# Side-chain swaps in an antibody Fv against GabR

The target was the gntR-type helix-turn-helix domain of GabR from Bacillus subtilis.

Target sequence (residues unprefixed): DYIYQQIYQKLKKEILSRNLLPHSKVPSKRELAENLKVSVNSVNSAYQQLLAEGYLYAIERKGFFVEEL

Starting Fv (heavy chain H: and light chain L:, each numbered sequentially): VH: QVQLVESGGGVVRPGRSLRLSCAASGFTFSDYDFNWVRQAPGKGLEWVAYILRVPSATYYRDSVKGRFTISRDDSKNTLYLQMNSLRTEDTAVYYCARVIELGGKGSGFSRAMAVWGLGTTVTVSS VL: DIVMTQSPLSLSVTPGEPASISCRSSQSLDFLGILSLLDWYLQKPGHSPQLLIYLASNRASGVPDRFSGSGSGTEYTLKISRVEAEDVGVYYCMQGKRVPFTFGQGTKLEIK

The two are predicted to dock like this:
């Protein structure tokens, strides 16, 4: 809960600062969960919120990508 | 076997153009991002341009913006660098390089370049 | 731009002895609070660069375990526990956090 919000806030910050470049691919949920040592469900919740808010977009069978804002 | 092979280098006078190609084999080209990196004689490595996989957004170092164009043709497994208005300071060996992707094995957000070509030499002199 | 500064710029090492190379960045390379977007490359004489370390501390495939990377924030170190003749070349750090991506000046390692 707090963990997913922290993931969401940190990713949002990196997107807004352009450290995550527009249209770049973000890691799979499992890869990010492994890197951050958190549950896949927490990463999924963060990704779903970023998708809903228009910070990420999905391409079927290719993964998740940073929106150009 | 994973391989990148650059071609198209040569000796040209300032103001002229060259197109470099980077032929890729042994992997699914469309799954990767790529860089061009150059090295002037006796000097260190210098990043030139970056192209993303989908959509193929592009980024350049300031000194080549407006003169160089990075592009990719996924159907031909080939990366390109169109170099216009060449200057003597563009003289270098040019490498293409594939950004690391380990399929969930901890590469994360790394932009490390795990596969490099052999390089092609561009000499711009009068 | 993020400036990458290596030290020393040149290093002469007796075979079997350790070596250490430092890399400083003008801005933090921290990412998401726990990752460091810092990589190390070796360019052997007459060859293309090869990746040694990514994300500050992860060895690339095929890199011997005598190579190790550490650091965070603005300070990073590459260590070779026992230098071998095949380790001769120029070592570069690179930041992959922000375009333009930038390399350090290089550290030339020689055998004495």
């Amino acid at each position: 809960d707090y963990i997913y919000q922290q993931i969401y806030q940190k990713l949002k910050k990196e997107i807004l600062s352009r450290n995550l470049l527009p249209h770049s691919k973000v890691p799979s949920k499992r890869e990010l969960a492994e890197n951050l040592k958190v549950s896949v469900n927490s990463v999924n919740s963060a990704y779903q919120q970023l998708l809903a808010e228009g910070y990420l977009y999905a391409i079927e069978r290719k993964g998740f990508f940073v929106e150009e804002l | 076997q994973v391989q990148l092979v650059e071609s198209g280098g040569g000796v040209v006078r300032p103001g002229r153009s060259l197109r470099l190609s980077c032929a890729a084999s042994g992997f699914t080209f469309s799954d990767y991002d790529f860089n061009w990196v150059r090295q002037a004689p006796g000097k260190g490595l210098e990043w030139v341009a970056y192209i993303l996989r989908v959509p193929s957004a592009t980024y350049y170092r300031d000194s080549v913006k407006g003169r160089f164009t990075i592009s990719r043709d996924d159907s031909k497994n080939t990366l390109y660098l169109q170099m216009n208005s060449l200057r003597t300071e563009d003289t270098a060996v040019y490498y293409c390089a594939r950004v690391i992707e380990l399929g969930g094995k901890g590469s994360g957000f790394s932009r490390a370049m795990a596969v490099w070509g052999l390089g092609t030499t561009v000499t711009v002199s009068s | 731009d993020i400036v990458m500064t290596q030290s020393p710029l040149s290093l002469s090492v007796t075979p079997g002895e350790p070596a250490s190379i430092s890399c400083r960045s003008s801005q933090s390379l921290d990412f998401l609070g726990i990752l460091s977007l810092l990589d190390w490359y070796l360019q052997k004489p007459g060859h293309s660069p090869q990746l040694l370390i990514y994300l500050a501390s992860n060895r690339a495939s095929g890199v011997p375990d005598r190579f190790s990377g550490s650091g965070s924030g603005t300070e990073y170190t590459l260590k070779i526990s026992r230098v071998e003749a095949e380790d001769v070349g120029v070592y570069y750090c690179m930041q992959g956090k922000r375009v333009p991506f930038t390399f350090g000046q290089g550290t030339k390692l020689e055998i004495k």

Every structure and change in binding described here was computed, not measured.

## Step 1

The swaps were tryptophan in place of H:Tyr59 and glutamine in place of L:Leu32. Predicted affinity was far lower than for the starting design. In CDR-H2, the tyrosine had rested against Leu21 and hydrogen-bonded to the Pro22 backbone. In CDR-L1, the leucine had covered Lys10 and Leu11, its backbone bonding to Glu14. The variant could not be placed reliably on the target, and neither swap could be singled out.

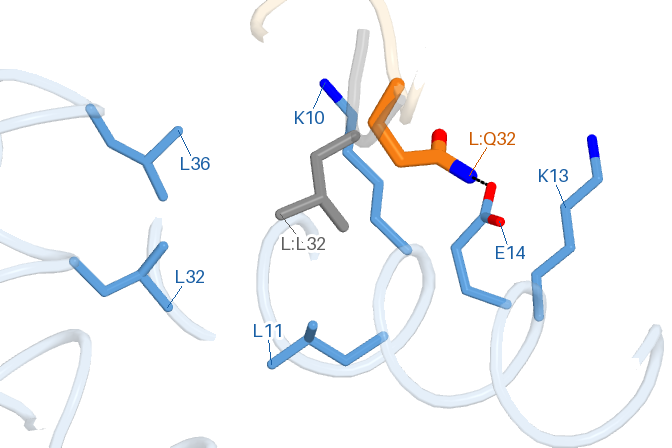
Glutamine (orange) in place of L:Leu32 (gray), with target residues in blue, including Lys10, Leu11 and Glu14. These views use one predicted model apiece and draw its polar contacts as dashes; some don't hold up in repeat predictions, and the text doesn't count them.

## Step 2

Leucine in place of both H:Phe109 and L:Phe31 probably made no difference to modelled binding. In CDR-H3, H:Phe109 had spanned a hydrophobic patch of Leu11, Leu20, Val26, Pro27 and Leu32, of which leucine reached only Pro27. In CDR-L1, leucine kept the ring's contacts with Glu14, Asn19 and Leu20. The pair was not kept.

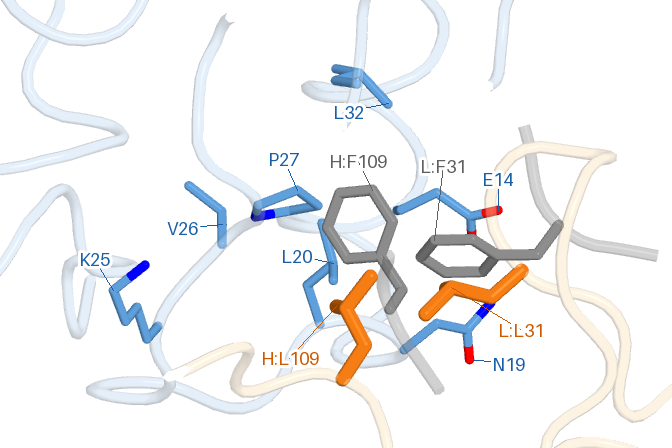
Leucine in place of H:Phe109 and L:Phe31, with Glu14, Asn19, Leu20, Val26 and Pro27.

## Step 3

Grafting alanine in place of H:Ser107 and serine in place of H:Gly108 onto CDR-H3 left the predicted grip essentially unchanged. Alanine gave up the old serine's hydrogen bonds to Glu31, while the new serine bonded to Glu31 and Asn35 and leaned on Pro27. Moving the hydroxyl along the loop may have been an even trade.

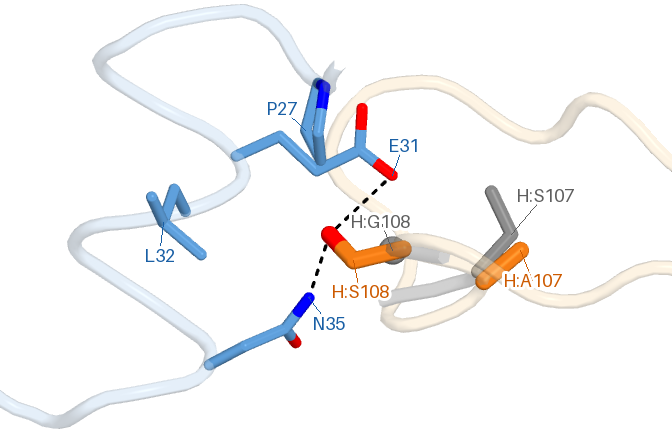
Alanine in place of H:Ser107 and serine in place of H:Gly108, with Pro27, Glu31 and Asn35.

## Step 4

With isoleucine in place of H:Tyr50 and proline in place of L:Phe31, computed binding came out weaker than for the starting design. The CDR-H2 isoleucine no longer reached Leu21, and proline kept Glu14 but lost Asn19 and Leu20. Both swaps withdrew packing from the same target loop, so either could have been responsible.

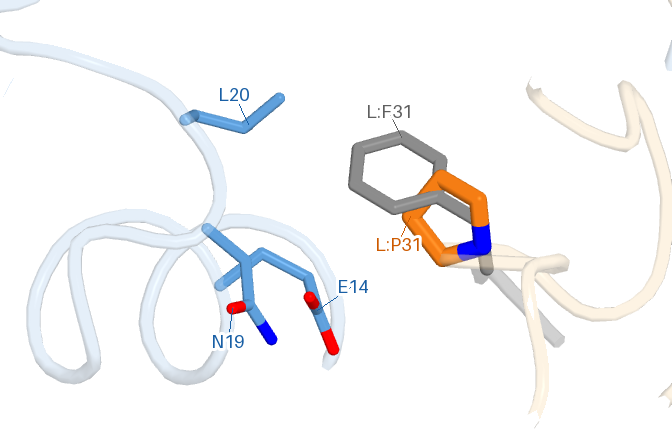
Proline in place of L:Phe31, with Glu14, Asn19 and Leu20.

## Step 5

The variant with proline in place of H:Lys105 had lower predicted affinity than the starting design. This CDR-H3 lysine had no stable target contact, and proline only grazed Asn35. Nearby, H:Phe109 lost Val26. Proline's restricted backbone may have disfavored a useful loop shape.

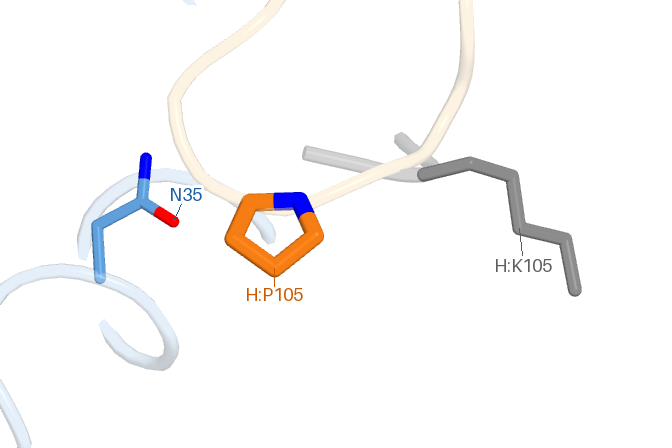
Proline in place of H:Lys105, with Asn35 and the old binder overlaid on the new pose.

## Step 6

Leucine in place of L:Lys97, in CDR-L3, was predicted to impair binding. Both side chains lay against Asn19, so the local contacts did not explain the result, although H:Phe109 lost the target's Leu32. The starting design remained the best design so far.

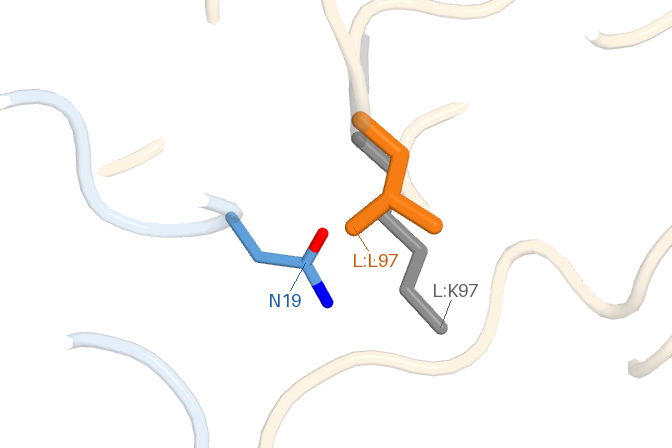
Leucine in place of L:Lys97, with Asn19.

## Step 7

Introducing arginine in place of H:Pro55 and serine in place of H:Gly108 slightly improved the modelled grip. The CDR-H2 arginine kept proline's contact with His23, extended to Tyr57 on a target strand and formed a salt bridge with Glu67. Serine added contact with Pro27 and a side-chain hydrogen bond to Glu31, while H:Glu101 paired with Lys25. Both swaps offered partners to acidic residues, and the credit could not be divided. Both were carried forward.

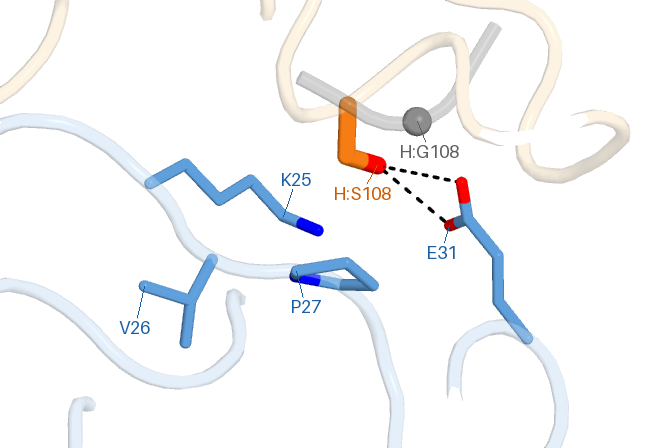
Serine in place of H:Gly108, with Lys25, Pro27 and Glu31 and the old binder overlaid on the new pose.

## Step 8

With tyrosine in place of H:Gly104, predicted binding came out slightly weaker than for the best design so far. Where this CDR-H3 glycine had only brushed Glu31, tyrosine lay against Arg30 and Glu31 and hydrogen-bonded to Glu34 and the Glu31 backbone. However, the salt bridges to Glu67 and Lys25 disappeared. Fitting the ring in may have cost more elsewhere than it gained locally.

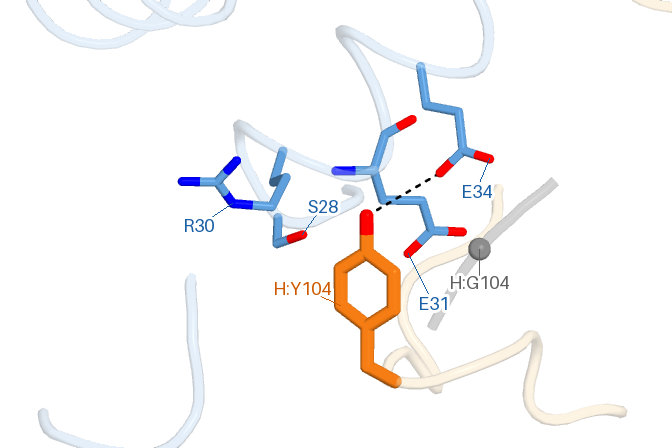
Tyrosine in place of H:Gly104, with Arg30, Glu31 and Glu34 and the old binder overlaid on the new pose.

## Step 9

Histidine in place of L:Phe31 gave lower computed affinity than the best design so far. It hydrogen-bonded to Glu14 and still touched Leu20, but left Asn19. Its neighbor L:Leu32 lost Leu11 and its backbone bond to Glu14. A polar ring seemingly suited this partly hydrophobic surface poorly and unsettled the adjacent residue.

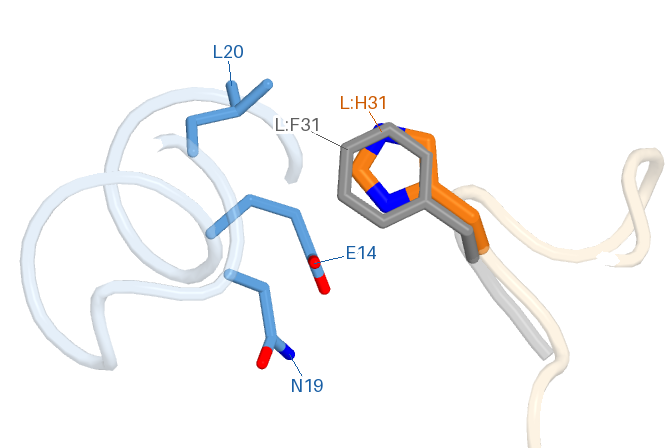
Histidine in place of L:Phe31, with Glu14, Asn19 and Leu20.

## Step 10

Leucine in place of H:Phe109, this time alone, probably impaired binding as modelled. It kept Pro27 but exchanged Leu11, Leu20, Val26 and Leu32 for the polar Glu31 and Asn35. The broad aromatic ring apparently filled the hydrophobic patch better. In step 2, the accompanying swap or the different background may have masked this cost.

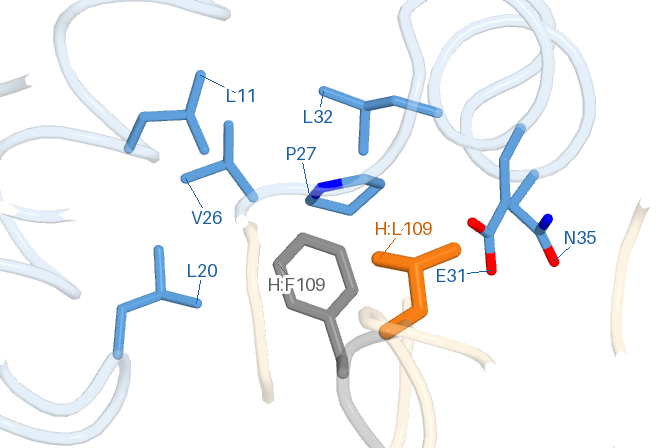
Leucine in place of H:Phe109, with Leu11, Leu20, Val26, Pro27, Glu31, Leu32 and Asn35.

## Step 11

Grafting tyrosine in place of H:Gly106 and serine in place of L:Arg98 onto the best design so far loosened its predicted grip. In CDR-H3, tyrosine settled against Asn35, which glycine had only skimmed. In CDR-L3, the short serine lost arginine's hydrogen bonds to Asn19 and the Ser17 backbone. That loss was a plausible cause, but it was not tested separately.

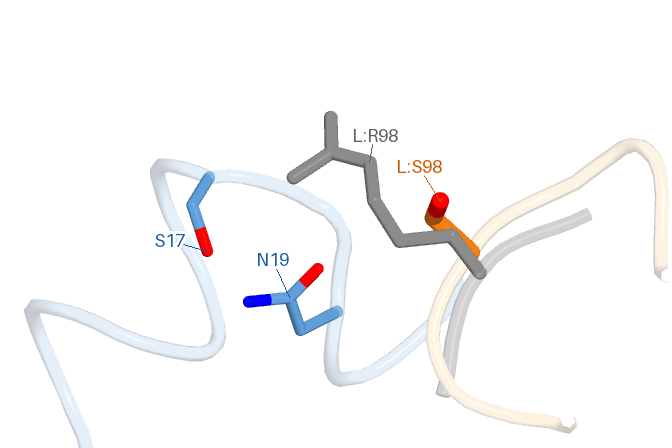
Serine in place of L:Arg98, with Ser17 and Asn19.

## Step 12

With serine in place of H:Gly103 and proline in place of H:Lys105, modelled binding came out weaker. Neither CDR-H3 position had more than marginal target contact before or after. The salt bridges to Glu67 and Lys25 were lost, as was the backbone bond from H:Ser108 to Glu31. As in step 5, proline may have constrained the loop, though serine could have contributed.

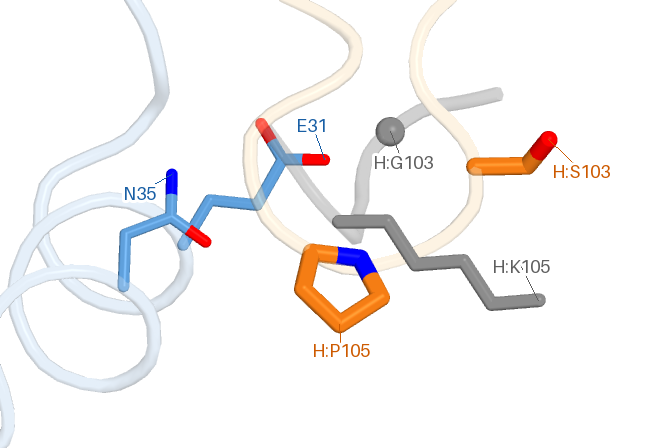
Serine in place of H:Gly103 and proline in place of H:Lys105, with Glu31 and Asn35.

## Step 13

The variant with phenylalanine in place of H:Tyr59 and valine in place of L:Phe31 had about the same predicted affinity as the best design so far. Phenylalanine stayed on Leu21 without the hydrogen bond to Pro22, and valine touched only Glu14. This suggested that the tyrosine hydroxyl was dispensable and a smaller nonpolar residue tolerable at L:31. Neither swap was kept.

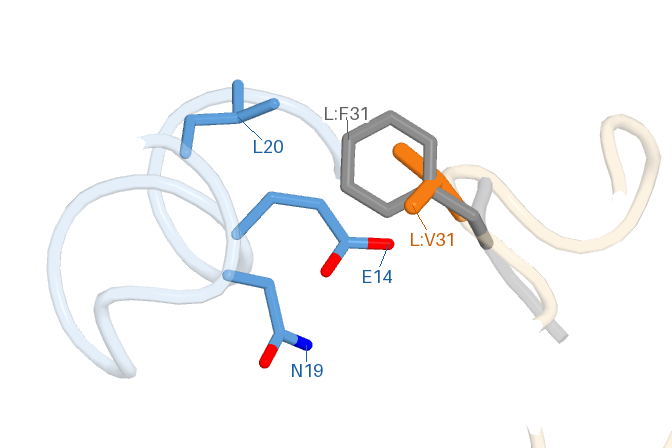
Valine in place of L:Phe31, with Glu14, Asn19 and Leu20.

## Step 14

Glycine in place of L:Lys97 probably made no difference to computed binding. Lysine's packing against Asn19 gave way to glancing contact with Arg18 and Asn19. The side chain therefore seemed to contribute little, and losing its charge was an unlikely explanation for step 6. Lysine was retained.

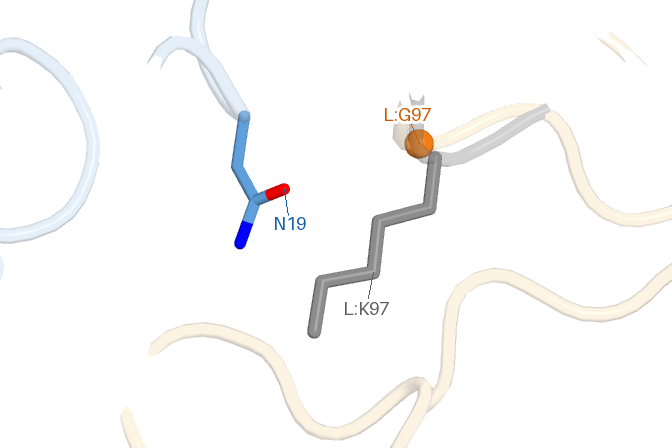
Glycine in place of L:Lys97, with Asn19.

## Step 15

Putting glycine back in place of H:Ser108, with isoleucine in place of L:Leu32, left the predicted grip about the same. Glycine kept only the backbone bond to Glu31. Isoleucine kept Lys10 and the backbone bond to Glu14, but no longer packed against Leu11 or Glu14. The H:Arg55 salt bridge also vanished, so none of the lost contacts appeared essential. The best design so far was unchanged.

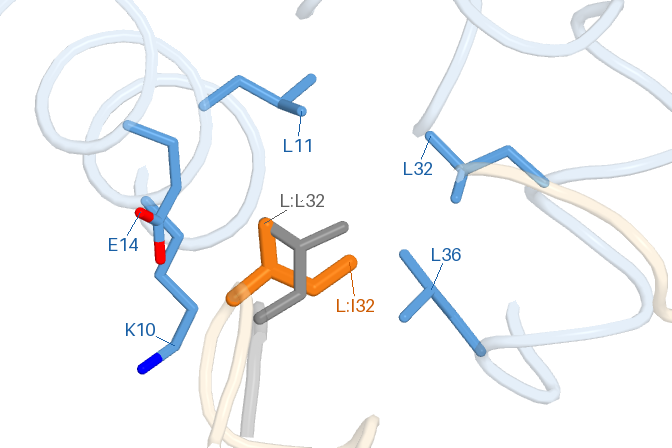
Isoleucine in place of L:Leu32, with Lys10, Leu11 and Glu14.

## Step 16

With valine in place of H:Tyr59, computed binding came out weaker. Valine scarcely reached Leu21 and made no bond to Pro22, and H:Tyr50 also came away from Leu21. Since phenylalanine had been tolerated in step 13, the missing ring was a likelier cause than the missing hydroxyl.

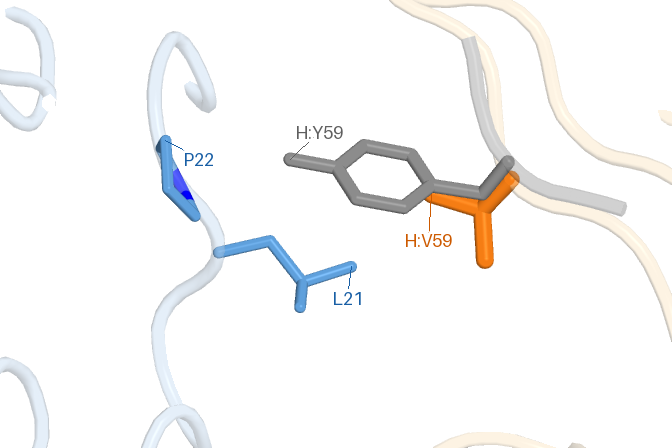
Valine in place of H:Tyr59, with Leu21 and Pro22.

## Step 17

Leucine in place of H:Gly106 gave higher predicted affinity than the best design so far. Glycine had hardly met Glu31 and Asn35, whereas leucine nestled among Pro27, Glu31, Leu32 and Asn35 and bonded to Glu31 through its backbone. Covering this junction of loop and helix apparently outweighed the losses, which included the Lys25 salt bridge and the contact between H:Phe109 and Leu32. The swap was carried forward.

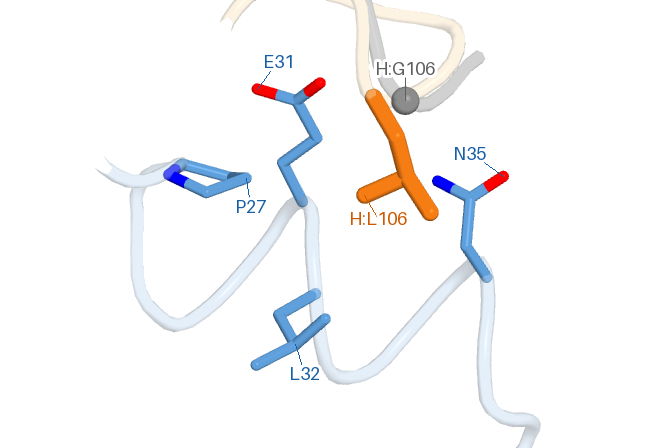
Leucine in place of H:Gly106, with Pro27, Glu31, Leu32 and Asn35.

## Step 18

Leucine in place of L:Lys97, repeated on the updated design, probably made no difference to modelled binding. It again lay against Asn19. L:Arg98 lost its hydrogen bonds to Ser17 and Asn19, while H:Asp31 gained a salt bridge with Lys62. These shifts may have cancelled, but they did not clearly explain the difference from step 6. The swap was not kept.

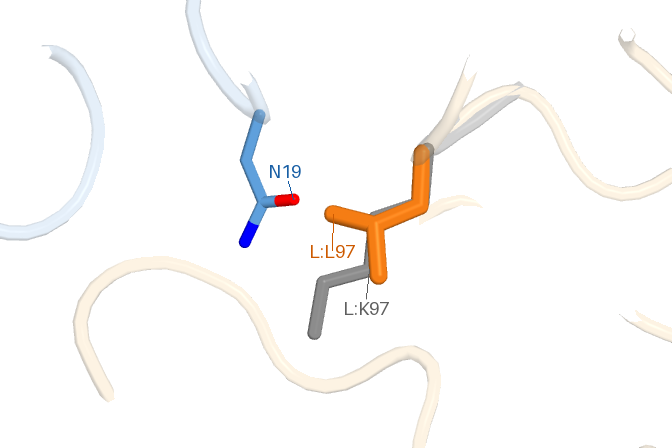
Leucine in place of L:Lys97, with Asn19.

## Step 19

Grafting leucine in place of L:Phe31 onto the best design so far slightly improved its predicted grip. Leucine preserved the contacts with Glu14, Asn19 and Leu20. Around it, L:Arg98 gained packing against Asn19 and L:Phe101 against Leu21, although H:Arg111 lost its bond to the Asn19 backbone. The smaller hydrophobic side chain may have let the light chain settle more snugly. The swap was kept.

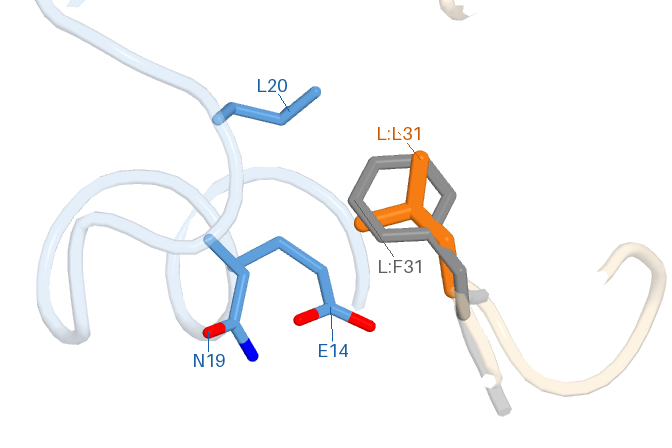
Leucine in place of L:Phe31, with Glu14, Asn19 and Leu20.

## The resulting design

The best design overall carried arginine in place of H:Pro55, leucine in place of H:Gly106, serine in place of H:Gly108 and leucine in place of L:Phe31. It was predicted to bind far better than the start, and its interface was modelled with confidence.

Final sequence: VH: QVQLVESGGGVVRPGRSLRLSCAASGFTFSDYDFNWVRQAPGKGLEWVAYILRVRSATYYRDSVKGRFTISRDDSKNTLYLQMNSLRTEDTAVYYCARVIELGGKLSSFSRAMAVWGLGTTVTVSS VL: DIVMTQSPLSLSVTPGEPASISCRSSQSLDLLGILSLLDWYLQKPGHSPQLLIYLASNRASGVPDRFSGSGSGTEYTLKISRVEAEDVGVYYCMQGKRVPFTFGQGTKLEIK

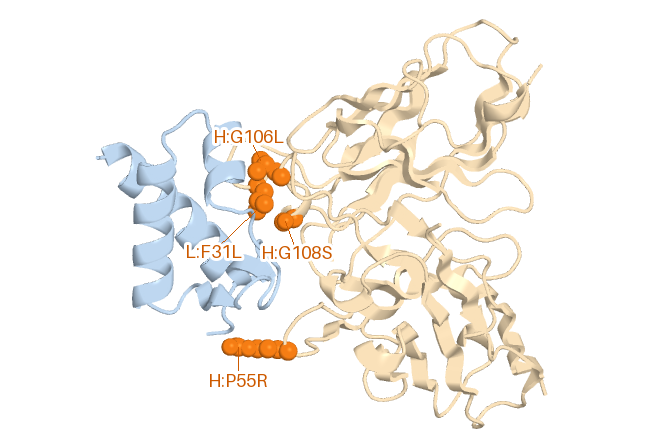
The whole final complex, with the target pale blue, the binder pale orange and the changed side chains as orange spheres.

## What this target wanted from a binder

The predictions favored hydrophobic cover where the target's Arg18 to Pro27 loop met its flanking helices. That meant an aromatic ring at H:109 over Leu20, Val26 and Pro27, and leucine at H:106 against Pro27, Glu31, Leu32 and Asn35, the clearest gain from a single swap. At L:31 they favored a nonpolar side chain, with leucine slightly ahead of phenylalanine. At H:59 they favored a tyrosine or phenylalanine ring on Leu21.

Polar contacts surrounded this core, with less certain individual value. Arginine at H:55, facing Glu67, and serine at H:108, beside Pro27, helped slightly as a pair. L:Arg98 hydrogen-bonded to Ser17 and Asn19, whereas L:97 tolerated losing its side chain.

The predictions disfavored leucine at H:109, valine at H:59, histidine at L:31, proline at H:105 and, mildly, tyrosine at H:104. Leucine at L:97 was neutral at best, and tryptophan at H:59 combined with glutamine at L:32 fared worst. New hydrogen bonds did not ensure better predicted binding, and the single swaps that helped placed a well-fitting nonpolar side chain while leaving most neighboring contacts intact.